# An antibody interface with a DUF3768 protein

The target is a DUF3768 domain-containing protein from the cyanobacterium Acaryochloris. The site spans several strands and the loops and helices beside them, mixing hydrophobic and polar side chains.

Target sequence: MTITEATQATTIAQLNDRFRQGDHTLGQVYTTQLVQGLSSEEQQELFRLVRTFDDFNLSNDPRGEHNFGRIKFKGEVFNFKIDYYSPDLIHGSEDPEDLTITIRVLTLMHSSEY

Starting antibody Fv: VH: QVQLQESGPGLVKPSETLSLTCTVSGFSLSVLEIHWVRQAPGKGLEWLGVIAVKDIIIYNTPFTSRLTISVDTSKNQFSLKLSSVTAADTAVYYCARQYAPVISHWGQGTLVTVSS VL: EIVLTQSPDFQSVTPKEKVTITCRASQSIYSSLHWYQQKPDQSPKLLIKHASQSVSGIPSRFSGSGSGTDFTLTINSLEAEDAATYYCQQNYIGLDTFGQGTKLEIK

Predicted complex (target, then binder):
Amino acid sequence: MTITEATQATTIAQLNDRFRQGDHTLGQVYTTQLVQGLSSEEQQELFRLVRTFDDFNLSNDPRGEHNFGRIKFKGEVFNFKIDYYSPDLIHGSEDPEDLTITIRVLTLMHSSEY
Amino acid sequence: QVQLQESGPGLVKPSETLSLTCTVSGFSLSVLEIHWVRQAPGKGLEWLGVIAVKDIIIYNTPFTSRLTISVDTSKNQFSLKLSSVTAADTAVYYCARQYAPVISHWGQGTLVTVSS
Amino acid sequence: EIVLTQSPDFQSVTPKEKVTITCRASQSIYSSLHWYQQKPDQSPKLLIKHASQSVSGIPSRFSGSGSGTDFTLTINSLEAEDAATYYCQQNYIGLDTFGQGTKLEIK
């Protein structure tokens, strides 16, 4: 990994962490039907676990982007995933570091909905 | 520029289903993310739900048993159905477009009156 | 549910005055709060996004501030056309809500 590649991966991870932790100027946050079926209190706790998630490693995060994680909650497994869209919300972003052409979408889902 | 236009029957009888259509016009490639919001006469705005990317649909909690939001992407047409209506469901109904991630454009609204 | 409570519900104001409207969230929503203006018989219009960011085409006399739970909309040097009802709205995590509204009238 070159210094430039390490710097780019760190920048994307920093943007994704900032977004996941509450900076919704970077994108949009959604839940799927099984998450919506949880109580309000359960959804709040699950989102707290998403915001504090730090279990990234080369096995589960090989590009170092912090754009996916698995969370165990109440005997179930939930995933969060961050996708990078262009402003049309149809096509992928050509450069996830360029916030003028990128809208992030975080989806919190039950692992069976992945 | 994207334009949104709500349409529906105007008058619905109690216990029946209220059906509305939001037609999106203008050839913008941005956004098929549509919110539904209503406003009872003289009252504030009440969020009903959203249809978002990847056909994710989120309903406001009090409406989860009665509300259905759907889309026909080939026609840029969005639909709302609210079952078992009462006088409390009398309101102006808006569809609104979300972009980057804020509700930015609103239709003109359509009044639906629930009365015998 | 994240409840947004606006203050005041109603205010009679004089042109050229500075007006502040507050919105308090029942839990932290970071900066995921937006302000709308609704004139009589019109659809709402976006004024301020993400607590404090300007919106194209909106007069500079409108500004927003705050984060977390306490937010303020400020109108510097009020104009007569600013008579309207103002709403805050949050979209922090999936379930949007609106404040109850603040009606401004010109005295």

All structures and binding effects here are computed rather than measured. Heavy-chain residues carry the prefix H:, light-chain residues L:, and target residues none, with sequential numbering along each chain. Each variant is built from and compared with the parent sequence, meaning the best design so far.

## Heavy-chain loops at the target surface

Variant 1 is H:Y99→A, which removes a CDR-H3 ring resting on P87. Predicted binding is essentially unchanged, and the parent sequence stays. Alanine makes no steady contact, which suggests that the ring contributes little here.

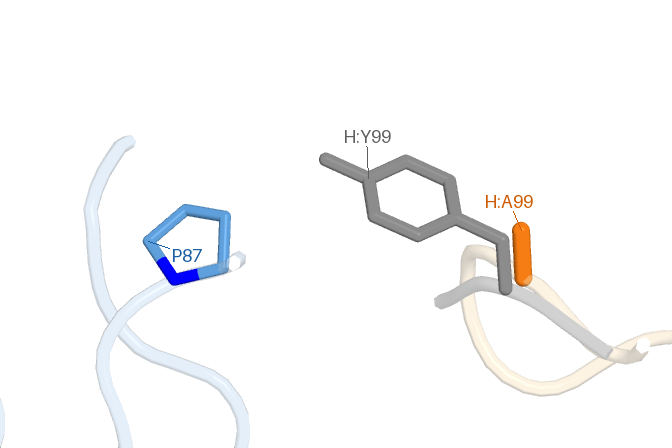
H:Y99→A is shown near P87, with the old side chain gray, the new one orange and the target blue. Each close-up shows one of several predicted models, with close polar atoms joined by dashes; the text counts only contacts that most of the models share.

Variant 2, H:S30→G + H:L32→R, edits CDR-H1, where the serine grazes D88 and the leucine has no steady partner. A large predicted gain makes this the parent sequence. Glycine only brushes I90 and arginine L89, while the L:N91 backbone gains a hydrogen bond to Q28. Such light contacts hardly explain the result, though glycine's flexibility may help the loop settle.

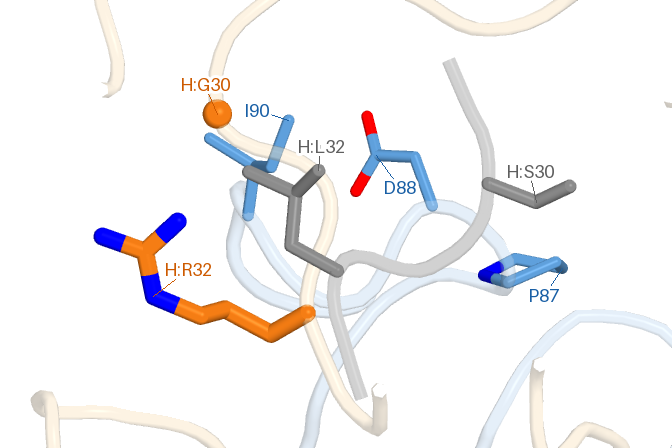
H:S30→G + H:L32→R appears with P87, D88 and I90.

Variant 3 is H:V53→I + H:I57→D, in CDR-H2. The valine nestles against Y85, L89 and V105, and the H:I57 backbone hydrogen-bonds to Q36. The pair brings a predicted loss. H:I53 holds no steady contact, and aspartate merely skims Q33 and Q36. Either the extra bulk or the new charge may displace the loop.

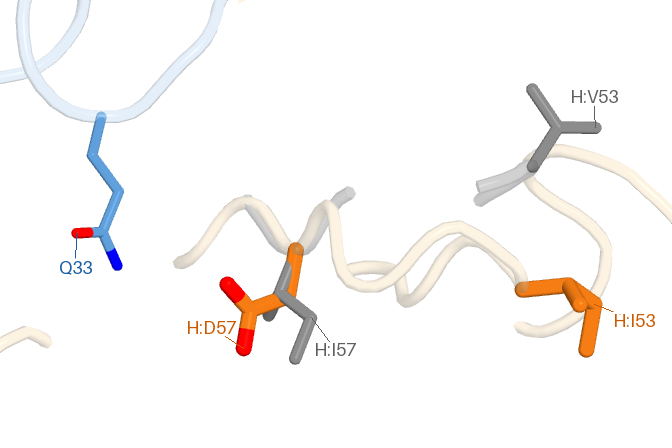
H:V53→I + H:I57→D appears near Q33, with the parent overlaid on the variant's pose.

## Around target H24, Y30 and F47

Variant 4, H:I57→S + L:I93→F, replaces the same Q36 partner and a CDR-L3 isoleucine lying against F47. The predicted loss is large, and no reliable pose emerges. Phenylalanine may crowd the helix bearing F47, or serine may unsettle CDR-H2.

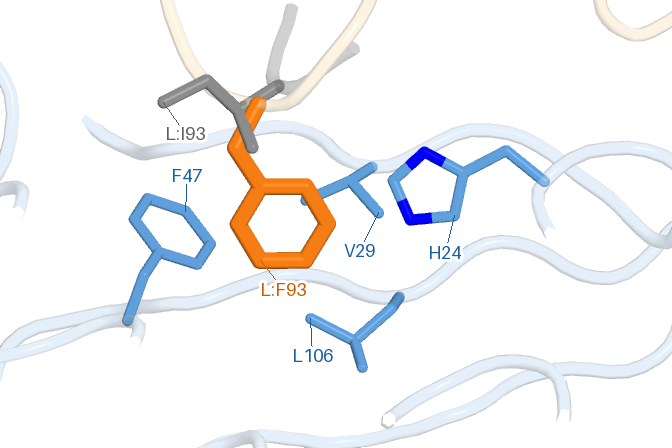
L:I93→F is overlaid on the parent's pose beside H24, V29, F47 and L106.

In variant 5, H:L29→F + L:S32→Y, aromatic rings replace residues that lightly touch I90 and H24, respectively. A large predicted loss follows. The antibody cannot be placed with confidence, so crowding by either ring is only a possible cause.

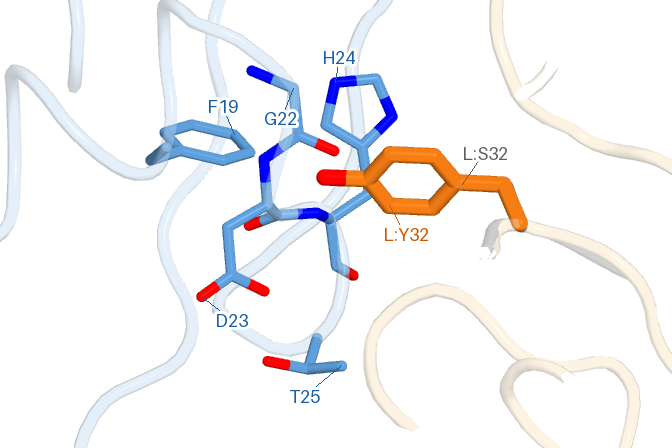
L:S32→Y is overlaid on the parent's pose near F19, G22, D23, H24 and T25.

Variant 6, H:G30→L + H:A52→M, enlarges the glycine that brushes I90 and an alanine tucked against target Y30. The result is a large predicted loss, with no dependable pose. Leucine could restrict CDR-H1, while methionine may be too long for the space beside the ring.

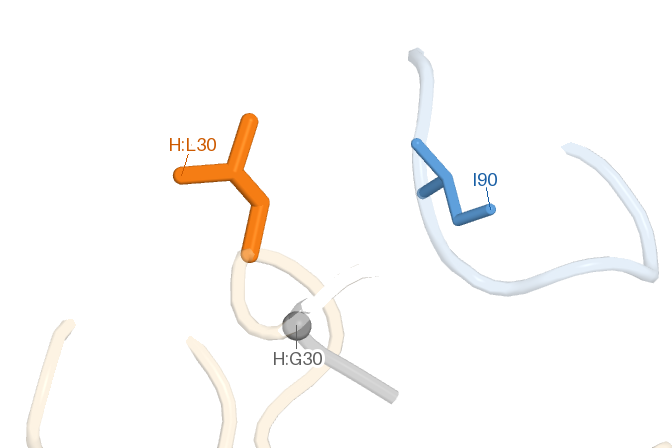
H:G30→L is shown beside I90.

Variant 7, H:A52→L, changes only that alanine against target Y30. It produces a large predicted loss and leaves the binding geometry uncertain. Because this edit stands alone, it gives firmer grounds to infer that a close approach to the tyrosine requires a small side chain.

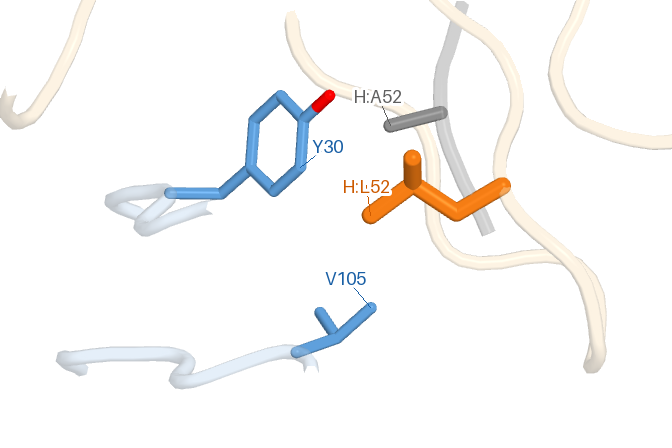
H:A52→L appears with target Y30 and V105.

Variant 8, L:H50→G, removes a CDR-L2 histidine that leans on T25. This causes a large predicted loss. Glycine has no steady partner, and both the H:P101 contact with G27 and the L:N91 bond to Q28 disappear. The histidine probably braces this stretch of the target for both chains.

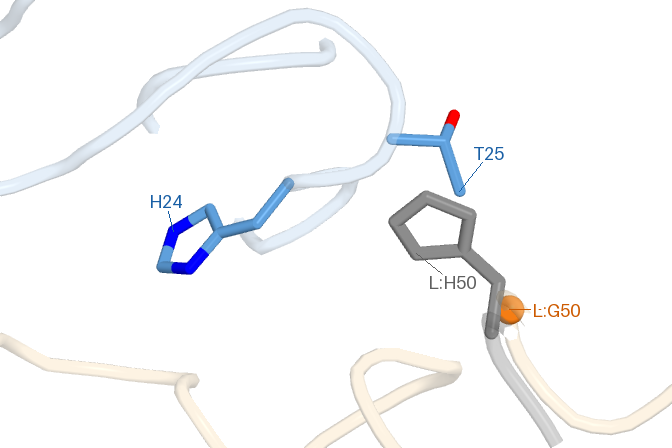
L:H50→G is shown with H24 and T25.

## The strand face and its flanking loops

Variant 9 is H:E33→R + H:K54→F. The glutamate hydrogen-bonds to target Y30 and lies against it and L89, while the lysine forms a salt bridge with D83 near the like-charged K81. The predicted loss is large, and no trustworthy pose remains. Arginine's length and reversed charge may fit poorly, and phenylalanine cannot form the salt bridge.

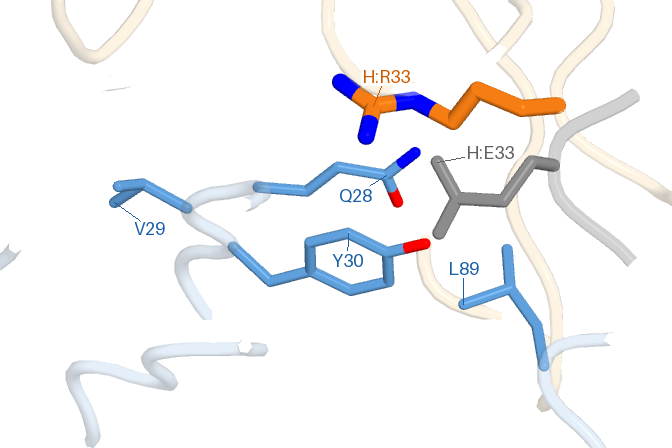
H:E33→R appears among target Q28, V29, Y30 and L89.

Variant 10, H:V53→Y + H:I58→M, alters the valine on Y85, L89 and V105 and an isoleucine on target Y30 and Q36. It suffers a large predicted loss. Methionine keeps both partners, while tyrosine trades L89 for target Y30 and hydrogen-bonds to Y85. The H:K54 salt bridge and the L:N91 bond to Q28 vanish, so accommodating the ring may cost more than its new bond returns.

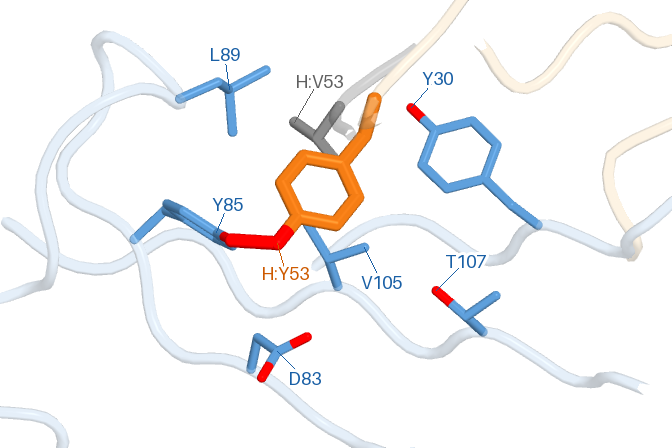
H:V53→Y is drawn with target Y30, D83, Y85, L89, V105 and T107.

Variant 11, H:E33→G + L:Y30→F, removes the glutamate contacting target Y30 and L89, and the hydroxyl of a CDR-L1 ring on G22. The outcome is a predicted gain, and both edits enter the parent sequence. Glycine grazes L89, and phenylalanine reaches R51 as well as G22. H:R32 and H:K54 form backbone hydrogen bonds with D88 and L89, respectively, although the D83 salt bridge is lost. Burying fewer polar groups may help, but neither edit can be credited alone.

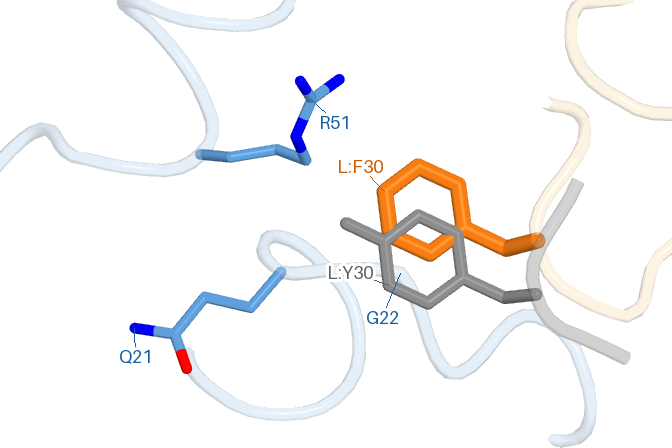
L:Y30→F is shown beside Q21, G22 and R51.

Variant 12, H:V31→R + L:Q53→L, changes a valine skimming D88 and I90 and a glutamine skimming T25. A large predicted loss results. Leucine still just reaches T25, arginine finds no steady partner, and the backbone bonds to D88 and L89 disappear. The long, charged side chain may disturb the fit against that loop.

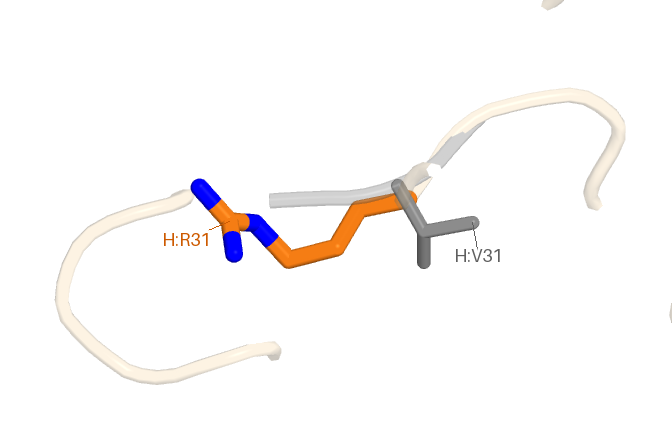
H:V31→R is shown with the parent overlaid on the variant's pose and no target residue close enough to draw.

Variant 13, H:V53→A + L:S32→G, trims the valine on Y85, L89 and V105 and a serine hydrogen-bonded to H24. The predicted loss is large. Alanine retains only Y85, and glycine has no hydroxyl to offer H24. Poorer hydrophobic packing and the missing bond could both contribute.

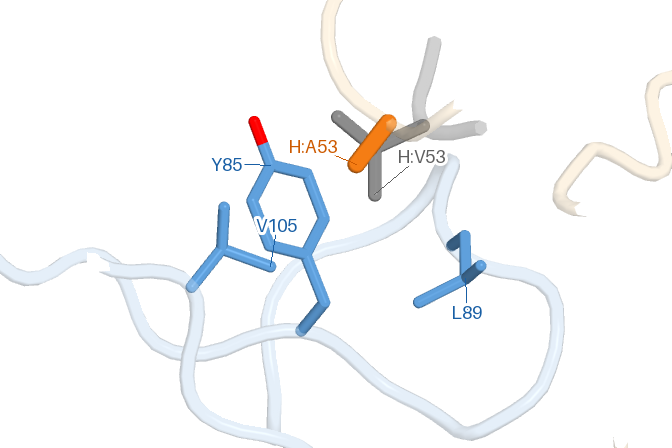
H:V53→A appears with Y85, L89 and V105.

Variant 14, L:Q27→T + L:F30→L, shrinks a glutamine against Q44 and the ring against G22 and R51. It gives a predicted loss. Threonine scarcely reaches Q44, and leucine keeps only G22. A flat aromatic face may suit R51 better than a branched chain, though the shortened glutamine could also matter.

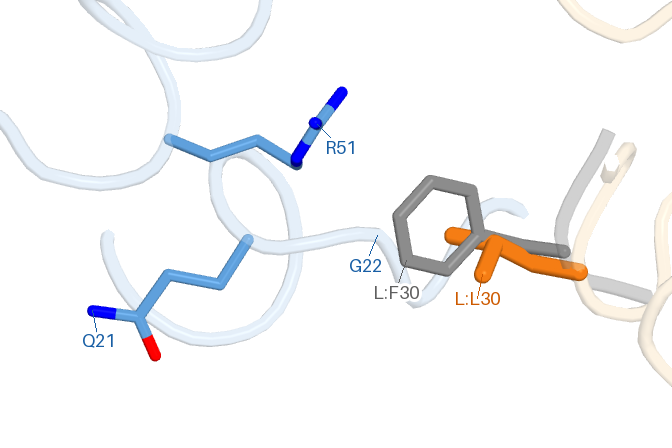
L:F30→L is drawn with Q21, G22 and R51.

Variant 15, H:V31→W + L:H50→G, replaces the valine near D88 and I90 and the histidine on T25. Together they yield a large predicted loss. Tryptophan presses against D88 and I90, but glycine only grazes T25, and L:S32 loses its bond to H24. Removing the histidine is costly by itself in variant 8, so the tryptophan's effect remains unclear.

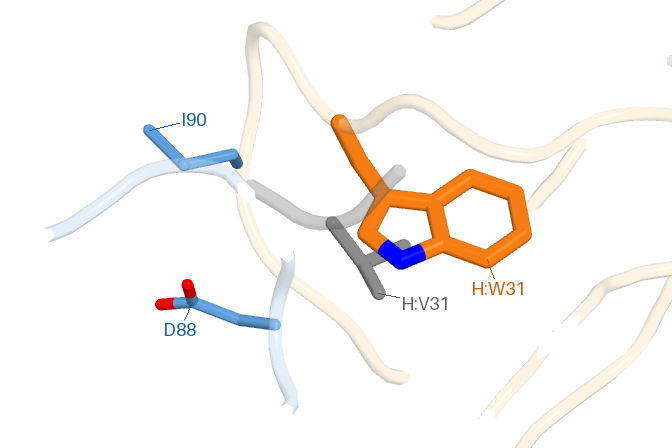
H:V31→W is shown beside D88 and I90.

## CDR-H3 and the strand at G27

Variant 16, H:P101→L + L:Q27→S, edits a proline against Q28 and the glutamine against Q44. Predicted binding holds about level, so the parent sequence is kept. Leucine spreads across T25, G27, Q28 and I103, while serine lets go of Q44. The two effects may cancel, or both may be small.

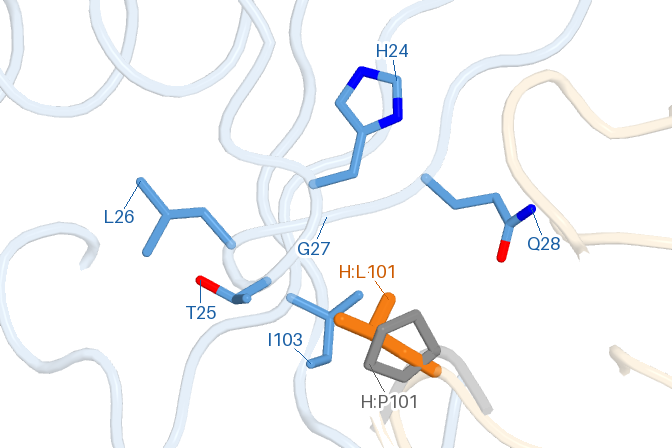
H:P101→L appears with H24, T25, L26, G27, Q28 and I103.

Variant 17, H:P101→T, changes just the proline on Q28. It earns a predicted gain and becomes the parent sequence. Threonine sits against G27 and I103. The backbone bonds of H:R32 and H:K54 to the target are lost, while H:K54 regains D83 and hydrogen-bonds to T107. Variant 16 shares that exchange, so threonine's compact fit or freer backbone seems the likelier reason.

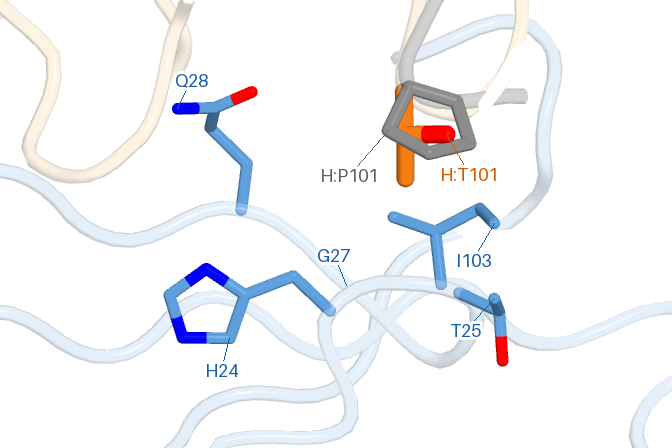
H:P101→T is shown with H24, T25, G27, Q28 and I103.

## The whole interface

The best design is variant 17, carrying H:S30→G + H:L32→R + H:E33→G + H:P101→T + L:Y30→F. It shows a large predicted gain over the start, with a confidently modelled interface.

Final sequence: VH: QVQLQESGPGLVKPSETLSLTCTVSGFSLGVRGIHWVRQAPGKGLEWLGVIAVKDIIIYNTPFTSRLTISVDTSKNQFSLKLSSVTAADTAVYYCARQYATVISHWGQGTLVTVSS VL: EIVLTQSPDFQSVTPKEKVTITCRASQSIFSSLHWYQQKPDQSPKLLIKHASQSVSGIPSRFSGSGSGTDFTLTINSLEAEDAATYYCQQNYIGLDTFGQGTKLEIK

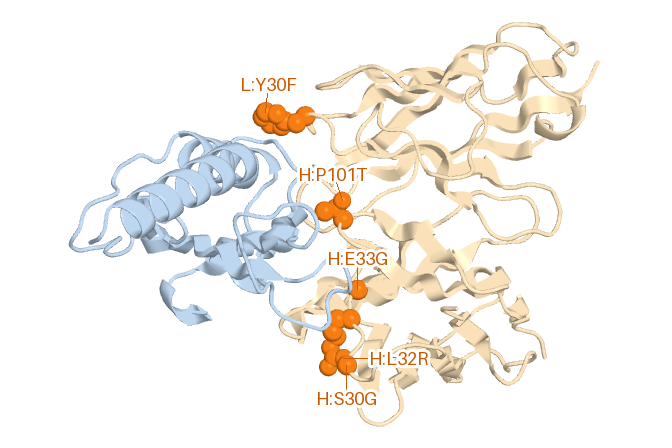
The final complex shows the target in pale blue, the binder in pale orange and side chains that differ from the start as orange spheres.

On the target's strands, the predictions favor compact side chains: alanine at H:52 against target Y30, valine at H:53 against Y85, V105 and neighboring L89, and threonine at H:101 against G27 and I103. H:I56 and H:I58 add hydrophobic cover for target Y30, and H:K54 offers a positive charge to D83. In CDR-H1, glycines at H:30 and H:33 with arginine at H:32 are favored, though none is tested alone.

On the light chain, the favored pattern is histidine at L:50 against T25, an aromatic ring at L:30 beside R51, a small hydrogen-bonding residue at L:32 for H24, and isoleucine at L:93 against F47. L:N91 and L:Y92 supply hydrogen bonds to Q28, H24 and R51.

The predictions argue most directly against enlarging H:A52 or stripping L:H50 of its side chain. Paired edits also caution against resizing H:V53 or L:S32, replacing H:I57 with a small polar residue, and placing arginine at H:31 or H:33.